# Editing a minibinder against adenine phosphoribosyltransferase

The target is adenine phosphoribosyltransferase from ladybird beetles (Coccinellidae), an enzyme that recycles adenine into AMP. The site combines a helical surface, where lysines surround hydrophobic side chains, with a strand and loops near the C-terminus.

Target sequence: MDIKDSKNDKLETLKQKVQLLEDNLEYFPDFPKEGILYSEMFKILRTPELFSMLLDLMVDTAKEFDPKPDVIVGIDSKGFLFGPLIALELKLPFVPIRKRGKLPGKVISASYELEYGTDTMEMQEGSIQEGQNAVLVDDCLATGGTLECASELVKAMGGNLLGCLVVTEKYELDGYKKLNCIVKSIMKVK

Starting 66-residue minibinder: QLSESMLNVIMSIILFGYDAEKLKEFKEANKGDPEAQKLIDAVLDAPDEDYEEAGQKLFDYVLENQ

The two are predicted to dock like this:
């Protein structure tokens, strides 16, 4: 097998892995509200072989950011399922973004609008150093409000936001357009 | 120059998400290849939903011509 056939086989293998993960997503209509089709990945997480496959894809995708990441930043709460594992594999620090009141010490805060009300997220001052290359990690990109708010926090800390890495992207909502950074998603969903 | 690292980036674009800055870097690095210019531009100019197919065409070209 020559090098060209090996690369074509790699692309096809990646396509098959993504398809297998997509086949194991579960969908719940009208959750949390009427009219929402909620995609859930916990069946994947309960299946160690699929969980390992998903994590390997996320780690390999994180390696493709350029310049290389210096820090992995995970968003409360489902970003904590993936962010620390990616950071550990890459031998990088992990930094959480948490909802208001969950972090001790001095914090930087940013807020974003919800359908009804606002939500606030925080980072500890000094947890990212000036000029560090950061990748944001979360489970899902929908409209982009959460990730946009998180990106503001990273930039307020002096970090260089390389991009966002999510498990699923609701591609019809065009949430990536709200973000001024690269978005990588392992699976595109409706 | 068409390269193996370029193939890895194109695979990531096809499957995991658009990266206009890397595509522009590849375009600059391959000024002497009009077909590469055309194929990279097709990805850069594609509608959001259609760039994966244009990416596949670029992948195939780079695979065959590196």
């Amino acid at each position: 097998m020559d090098i060209k056939d090996s690369k074509n086989d790699k692309l096809e293998t990646l396509k098959q892995k993504v398809q297998l993960l997509e086949d194991n997503l579960e969908y719940f209509p009208d959750f949390p509200k009427e009219g929402i089709l909620y995609s859930e990945m916990f069946k994947i997480l309960r299946t160690p072989e699929l969980f390992s496959m998903l994590l390997d894809l996320m780690v390999d995708t994180a390696k493709e950011f350029d310049p290389k990441p210096d820090v992995i930043v995970g968003i409360d709460s489902k970003g904590f399922l993936f962010g620390p594992l990616i950071a550990l594999e890459l031998k990088l620090p992990f930094v959480p973004i948490r909802k208001r009141g969950k972090l001790p010490g001095k914090v930087i805060s940013a807020s974003y609008e919800l359908e009804y009300g606002t939500d606030t997220m925080e980072m500890q001052e000094g947890s990212i150093q000036e000029g560090q290359n950061a990748v944001l990690v979360d489970d899902c990109l929908a409209t982009g409000g959460t990730l946009e708010c998180a990106s503001e926090l990273v930039k307020a800390m002096g970090g260089n936001l390389l991009g966002c890495l999510v498990v699923t992207e609701k591609y019809e909502l065009d949430g990536y357009k709200k973000l001024n950074c690269i978005v990588k998603s392992i699976m595109k969903v409706k | 120059q068409l390269s193996e690292s370029m193939l890895n980036v194109i695979m990531s674009i096809i499957l995991f998400g658009y990266d206009a800055e890397k595509l522009k870097e590849f375009k600059e690095a391959n000024k002497g290849d009009p077909e590469a210019q055309k194929l990279i531009d097709a990805v850069l100019d594609a509608p959001d939903e259609d760039y994966e197919e244009a990416g596949q065409k670029l992948f195939d070209y780079v695979l065959e011509n590196q």

All structures and effects on binding are computed rather than measured. Each variant is built on the template, the best design so far. Residues belong to the binder unless identified as the target's.

## Variant 1: E4P/F16Y

Glu4 forms a salt bridge with target Lys7, while Phe16 rests against target Val18, Ser185 and Ile186. Predicted binding with E4P/F16Y worsens, and no reliable pose emerges. Proline may disturb helix 1, or the tyrosine hydroxyl may suit a hydrophobic patch poorly.

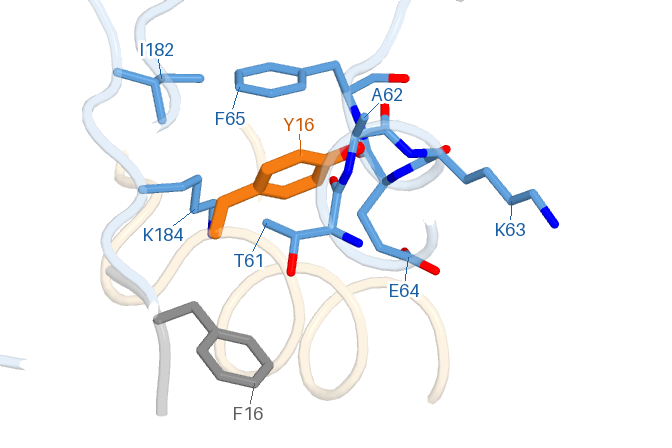
F16Y overlaid on the template's pose near target Thr61, Glu64 and Lys184, with the old side chain gray, the new orange and target residues blue. In every panel, a dashed line is a polar contact in that particular model; the discussion ignores those that don't recur across predictions.

## Variant 2: N8P/F16R/D19I

Asn8 hydrogen-bonds to target Lys7, Phe16 covers the hydrophobic patch, and Asp19 touches target Ile182. In the calculations, these edits appear to compromise binding, leaving the placement uncertain. A mid-helix proline and a buried arginine are both plausible causes.

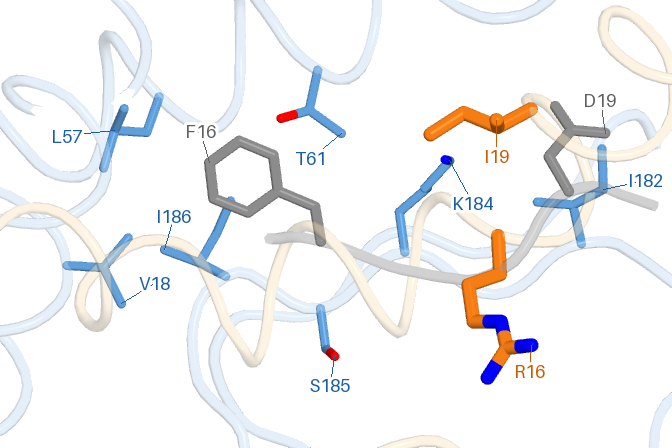
F16R and D19I overlaid on the template's pose near target Val18, Ile182 and Ile186.

## Variant 3: F16V/D48I/L63E

Besides Phe16, this changes Asp48, which hydrogen-bonds to target Tyr176, and Leu63, which contacts target Lys4 and Asn8. The resulting binder is predicted to stick less well than the template, with no dependable pose. Shrinking Phe16 or charging position 63 may sacrifice hydrophobic packing.

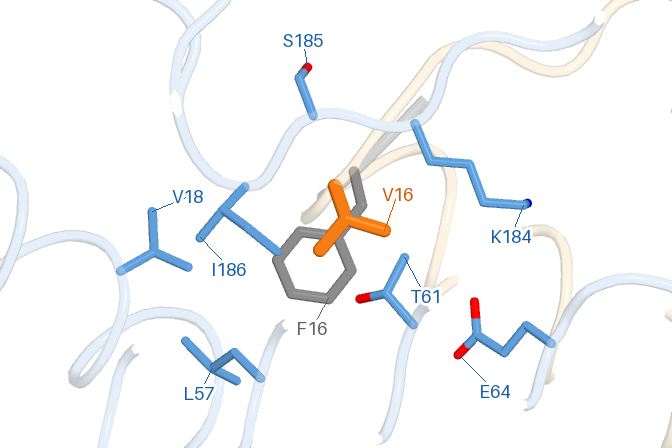
F16V with target Val18, Leu57 and Ile186.

## Variant 4: M11F/E25R

Met11 lies against target Lys10 and Leu11, and Glu25, in helix 2, sits near the like-charged target Asp66. Following M11F/E25R, the target is expected to be bound more weakly, and the pose is unresolved. Arginine should relieve the repulsion, so suspicion leans toward the rigid ring at position 11.

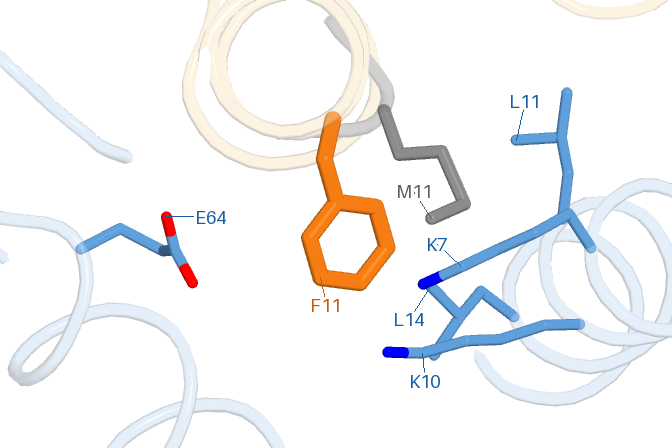
M11F overlaid on the template's pose near target Lys10, Leu11 and Leu14.

## Variant 5: E4D/M11W/F16Y

Along helix 1, Glu4, Met11 and Phe16 meet target Lys7, Leu11 and Val18, respectively. The prediction marks this variant as probably a worse binder, without a trustworthy pose. It repeats two suspects, an aromatic at 11 and tyrosine at 16, but isolates neither. The starting design remains the template.

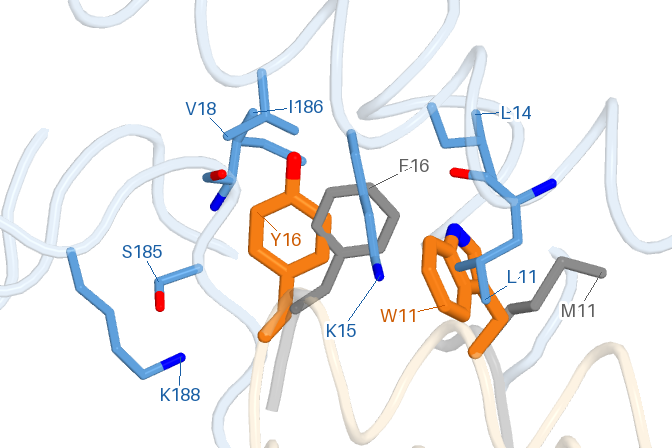
F16Y and M11W overlaid on the template's pose near target Leu11, Val18 and Ile186.

## Variant 6: N8D/M11I/D48Y

Asn8 and Met11 face target Lys7, Lys10 and Leu11, while Asp48 sits in a loop near the like-charged target Asp174. Modelled binding with N8D/M11I/D48Y improves, making this the template.

Asp8 forms salt bridges with target Lys7 and Lys10, and Ile11 preserves methionine's contacts. Tyr48 hydrogen-bonds to target Glu169 and leans on target Tyr171 and Tyr176. Better charge matching and added aromatic packing may both contribute.

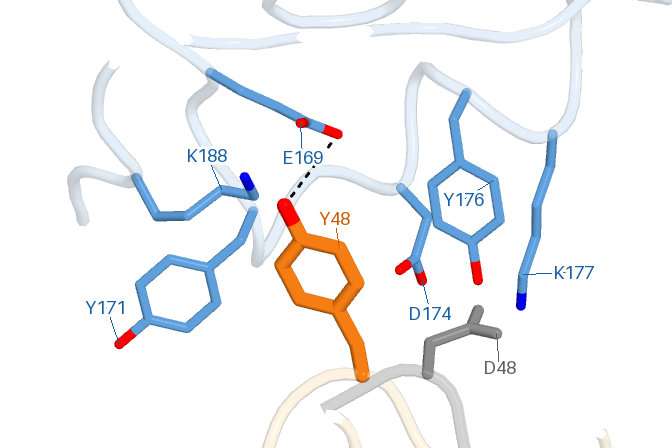
D48Y with target Glu169, Tyr171, Asp174 and Tyr176.

## Variant 7: E4K/D19E

Glu4 contacts target Lys7, and Asp19 grazes target Ile182 and Lys184. Computationally, E4K/D19E appears to weaken binding. Glu19 gains a salt bridge with target Lys184, but Lys4 still lies against target Lys7, where repulsion may outweigh that gain.

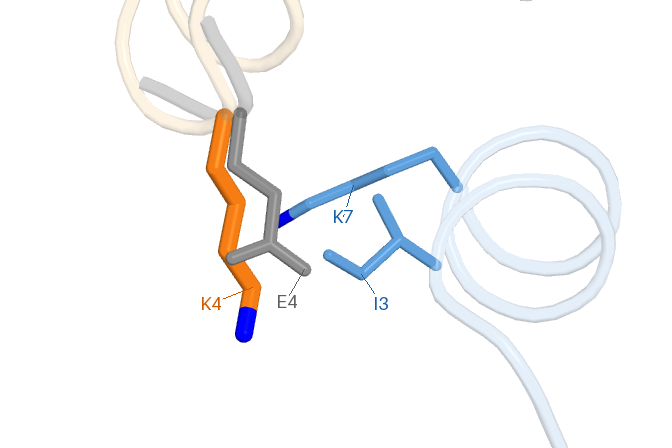
E4K with target Ile3 and Lys7.

## Variant 8: I14M/D19V

Ile14 has no consistent target contact, and Asp19 only brushes the surface. The binder bearing I14M/D19V is predicted to stick far less well than the template and cannot be placed reliably. These sparse contacts do not explain so large a loss.

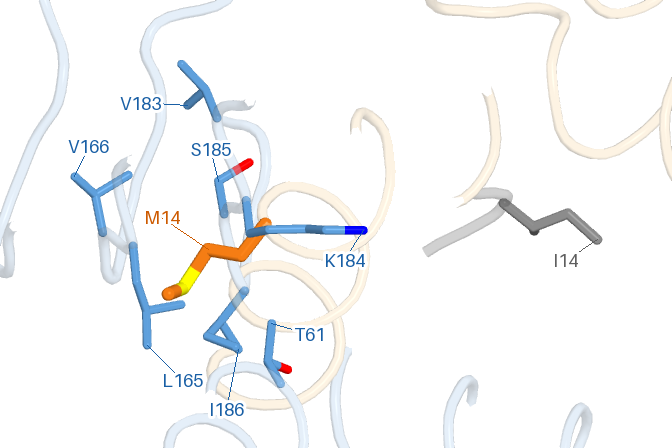
I14M overlaid on the template's pose, with target Val183, Lys184 and Ser185.

## Variant 9: L15W/K22R/F59Y

Leu15 nestles against target Leu11, Leu14 and Lys15, and Lys22 pairs with target Asp66. Phe59, in helix 4, covers target Lys7, Asn8 and Leu11. Following these edits, the target is expected to be bound far more weakly, with no settled pose. Tryptophan's bulk or tyrosine's hydroxyl may disrupt packing around target Leu11.

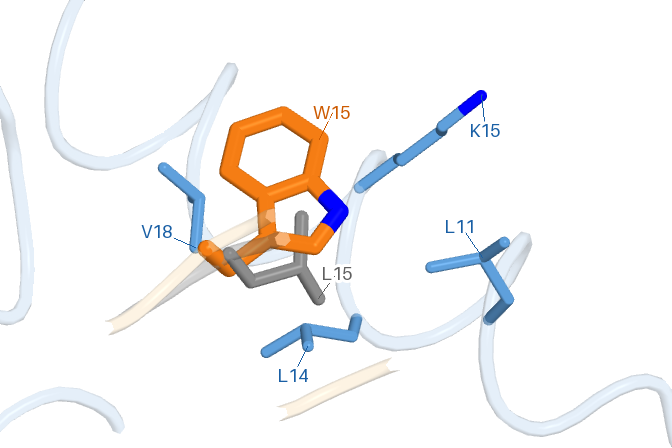
L15W with target Leu11, Leu14, Lys15 and Val18.

## Variant 10: L7E/G17L/Y48K

Leu7 touches target Lys7, Gly17 skims the target's strand, and Tyr48 engages target Glu169, Tyr171 and Tyr176. The prediction is probably a far worse binder, its position uncertain. Leucine may not fit the loop after helix 1, and the other edits trade packing side chains for charged ones.

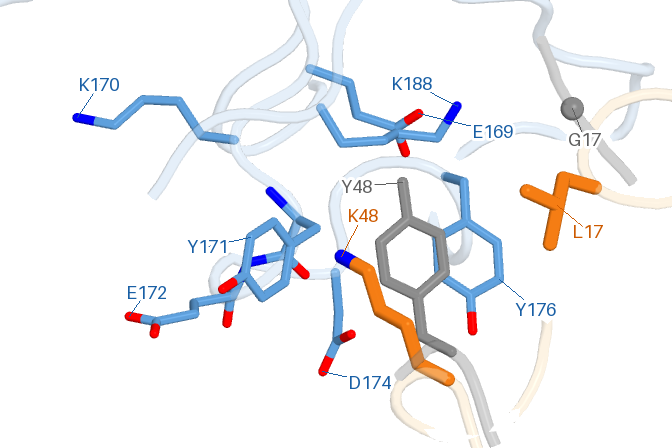
Y48K and G17L overlaid on the template's pose, with target Glu169, Tyr171 and Tyr176.

## Variant 11: E4D/Y18P

Glu4 rests on target Lys7, while Tyr18 lightly touches target Ile182 and Val183. Predicted binding with E4D/Y18P improves, and both edits join the template.

Asp4 contacts target Ile3 and Lys7, Pro18 stays peripheral, and Lys22 adds packing against target Asp66. Proline may steady the loop while aspartate keeps a favorable charge, though their effects cannot be separated.

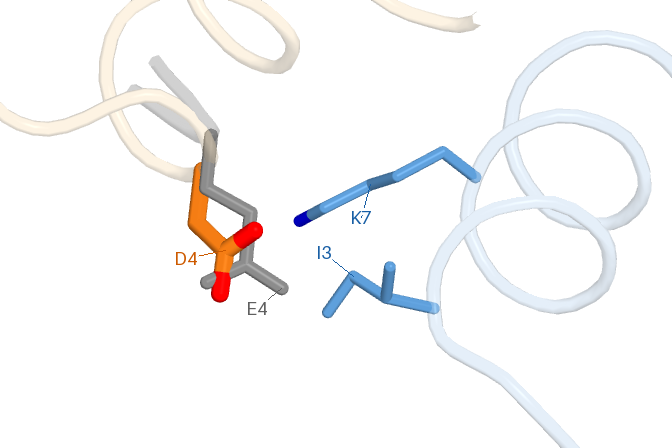
E4D with target Ile3 and Lys7.

## Variant 12: L15T/Q56H/F59R

Leu15 and Phe59 both press against target Leu11, and Gln56 just reaches target Leu11 and Lys15. In the calculations, these edits appear to compromise binding severely, yielding no credible pose. Polar replacements probably erode the hydrophobic contact, and arginine adds positive charge near the target's lysines.

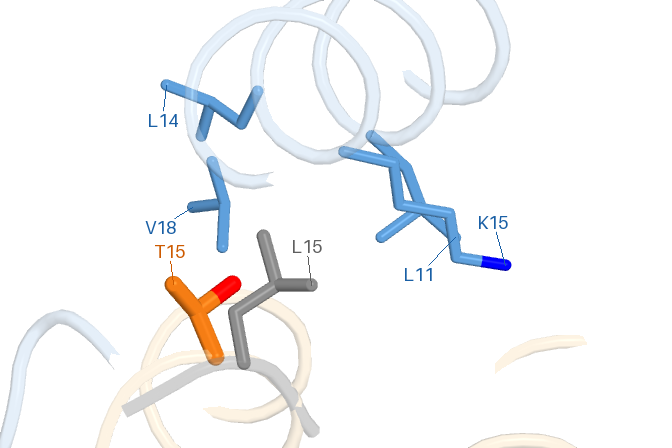
L15T overlaid on the template's pose near target Leu11, Leu14 and Lys15.

## Variant 13: S12N/K22R

Ser12 hydrogen-bonds to target Glu64 and Lys184, and Lys22 forms a salt bridge with target Asp66. The binder bearing S12N/K22R is predicted to stick better than the template and replaces it.

Asn12 hydrogen-bonds to target Thr61 and Lys184 while touching target Glu64. Arg22 lies against target Asp66 and hydrogen-bonds to the backbone of target Glu64. The longer side chains may reach polar partners more comfortably.

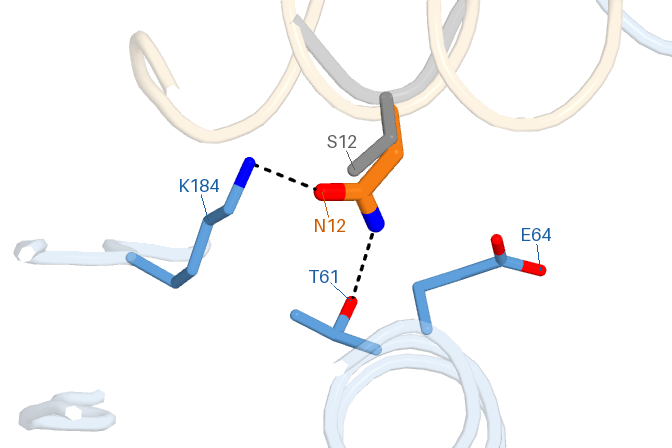
S12N with target Thr61, Glu64 and Lys184.

## Variant 14: Y48K/E49K

Tyr48 contacts target Glu169, Tyr171 and Tyr176, and Glu49 also meets target Tyr171. Following Y48K/E49K, the target is expected to be bound less well.

Lys48 forms a salt bridge with target Glu169 and still touches both tyrosines, while Lys49 hardly reaches target Tyr171. A flexible lysine may be a poor substitute for the ring at 48, even with a charge partner.

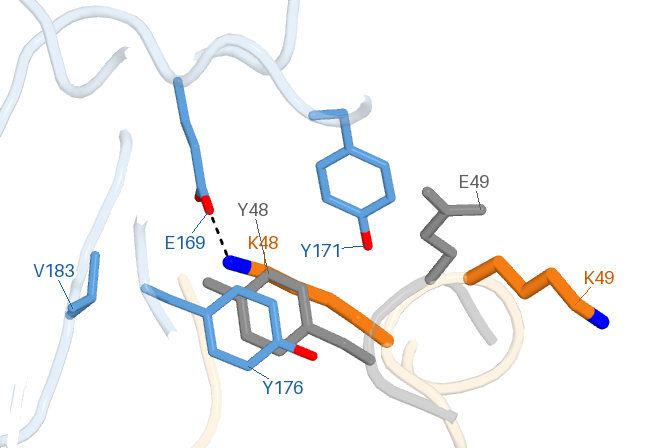
Y48K and E49K with target Glu169, Tyr171 and Tyr176.

## Variant 15: I13D/G17W/F59W

Ile13 grazes target Lys184, Gly17 hydrogen-bonds to that lysine through its backbone, and Phe59 covers target Leu11. The prediction points to a far worse binder with no clear pose. Either tryptophan could crowd the interface, and aspartate could destabilize helix 1.

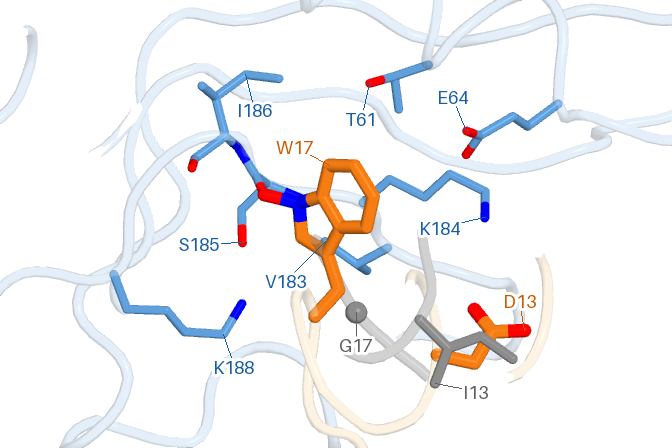
G17W and I13D with target Val183, Lys184 and Ser185.

## Variant 16: L15V/E49K

Leu15 contacts target Leu11, Leu14 and Lys15, while Glu49 rests on target Tyr171. Computed binding with L15V/E49K improves, and both edits are kept.

Val15 packs only against target Leu14 but retains a backbone hydrogen bond to target Lys188. Lys49 forms a salt bridge with target Asp174 and hydrogen-bonds to the backbone of target Tyr171. Phe16 trades packing against target Ser185 for target Leu57, and Tyr51 loses its hydrogen bond to target Lys188. Comparison with variant 14 suggests that Lys49 needs Tyr48 beside it, although valine may also contribute.

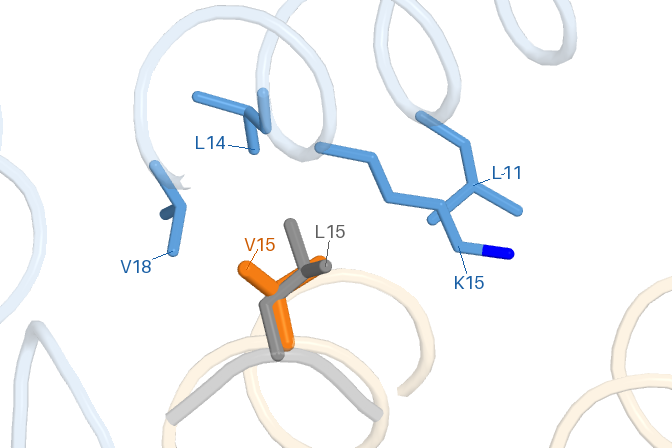
L15V with target Leu11, Leu14, Lys15 and Val18.

## The resulting design

Variant 16 is the best overall and is predicted to bind far better than the start. It carries E4D/N8D/M11I/S12N/L15V/Y18P/K22R/D48Y/E49K.

Final sequence: QLSDSMLDVIINIIVFGPDAERLKEFKEANKGDPEAQKLIDAVLDAPYKDYEEAGQKLFDYVLENQ

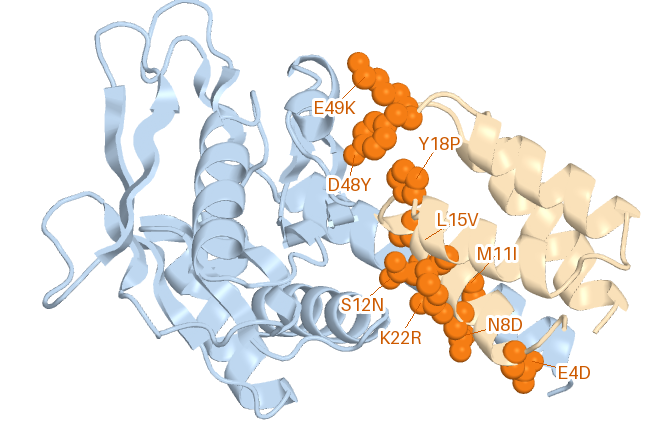
The final complex, with the target pale blue, the binder pale orange and side chains that differ from the start as orange spheres.

## What this target wants

The predictions favor a hydrophobic center of closely matched size: aliphatic Ile11 and Val15 against target Leu11 and Leu14, with Phe59 alongside. Phe16 sits among target Val18, Leu57 and Ile186, its backbone paired with target Ser185, and is followed by a small Gly17.

Around that center, they favor acids at 4 and 8 facing the target's lysines, Asn12 bridging target Thr61 and Lys184, and Arg22 beside target Glu64 and Asp66. At the target's tyrosine patch, they prefer aromatic Tyr48, with Lys49 reaching target Asp174.

Because edits always came in groups, the warnings are inferences. The predictions disfavor replacing Phe16, Gly17, Tyr48 or Phe59, placing aromatics at 11 or 15, making 15 polar, putting lysine at 4, and introducing proline into helix 1.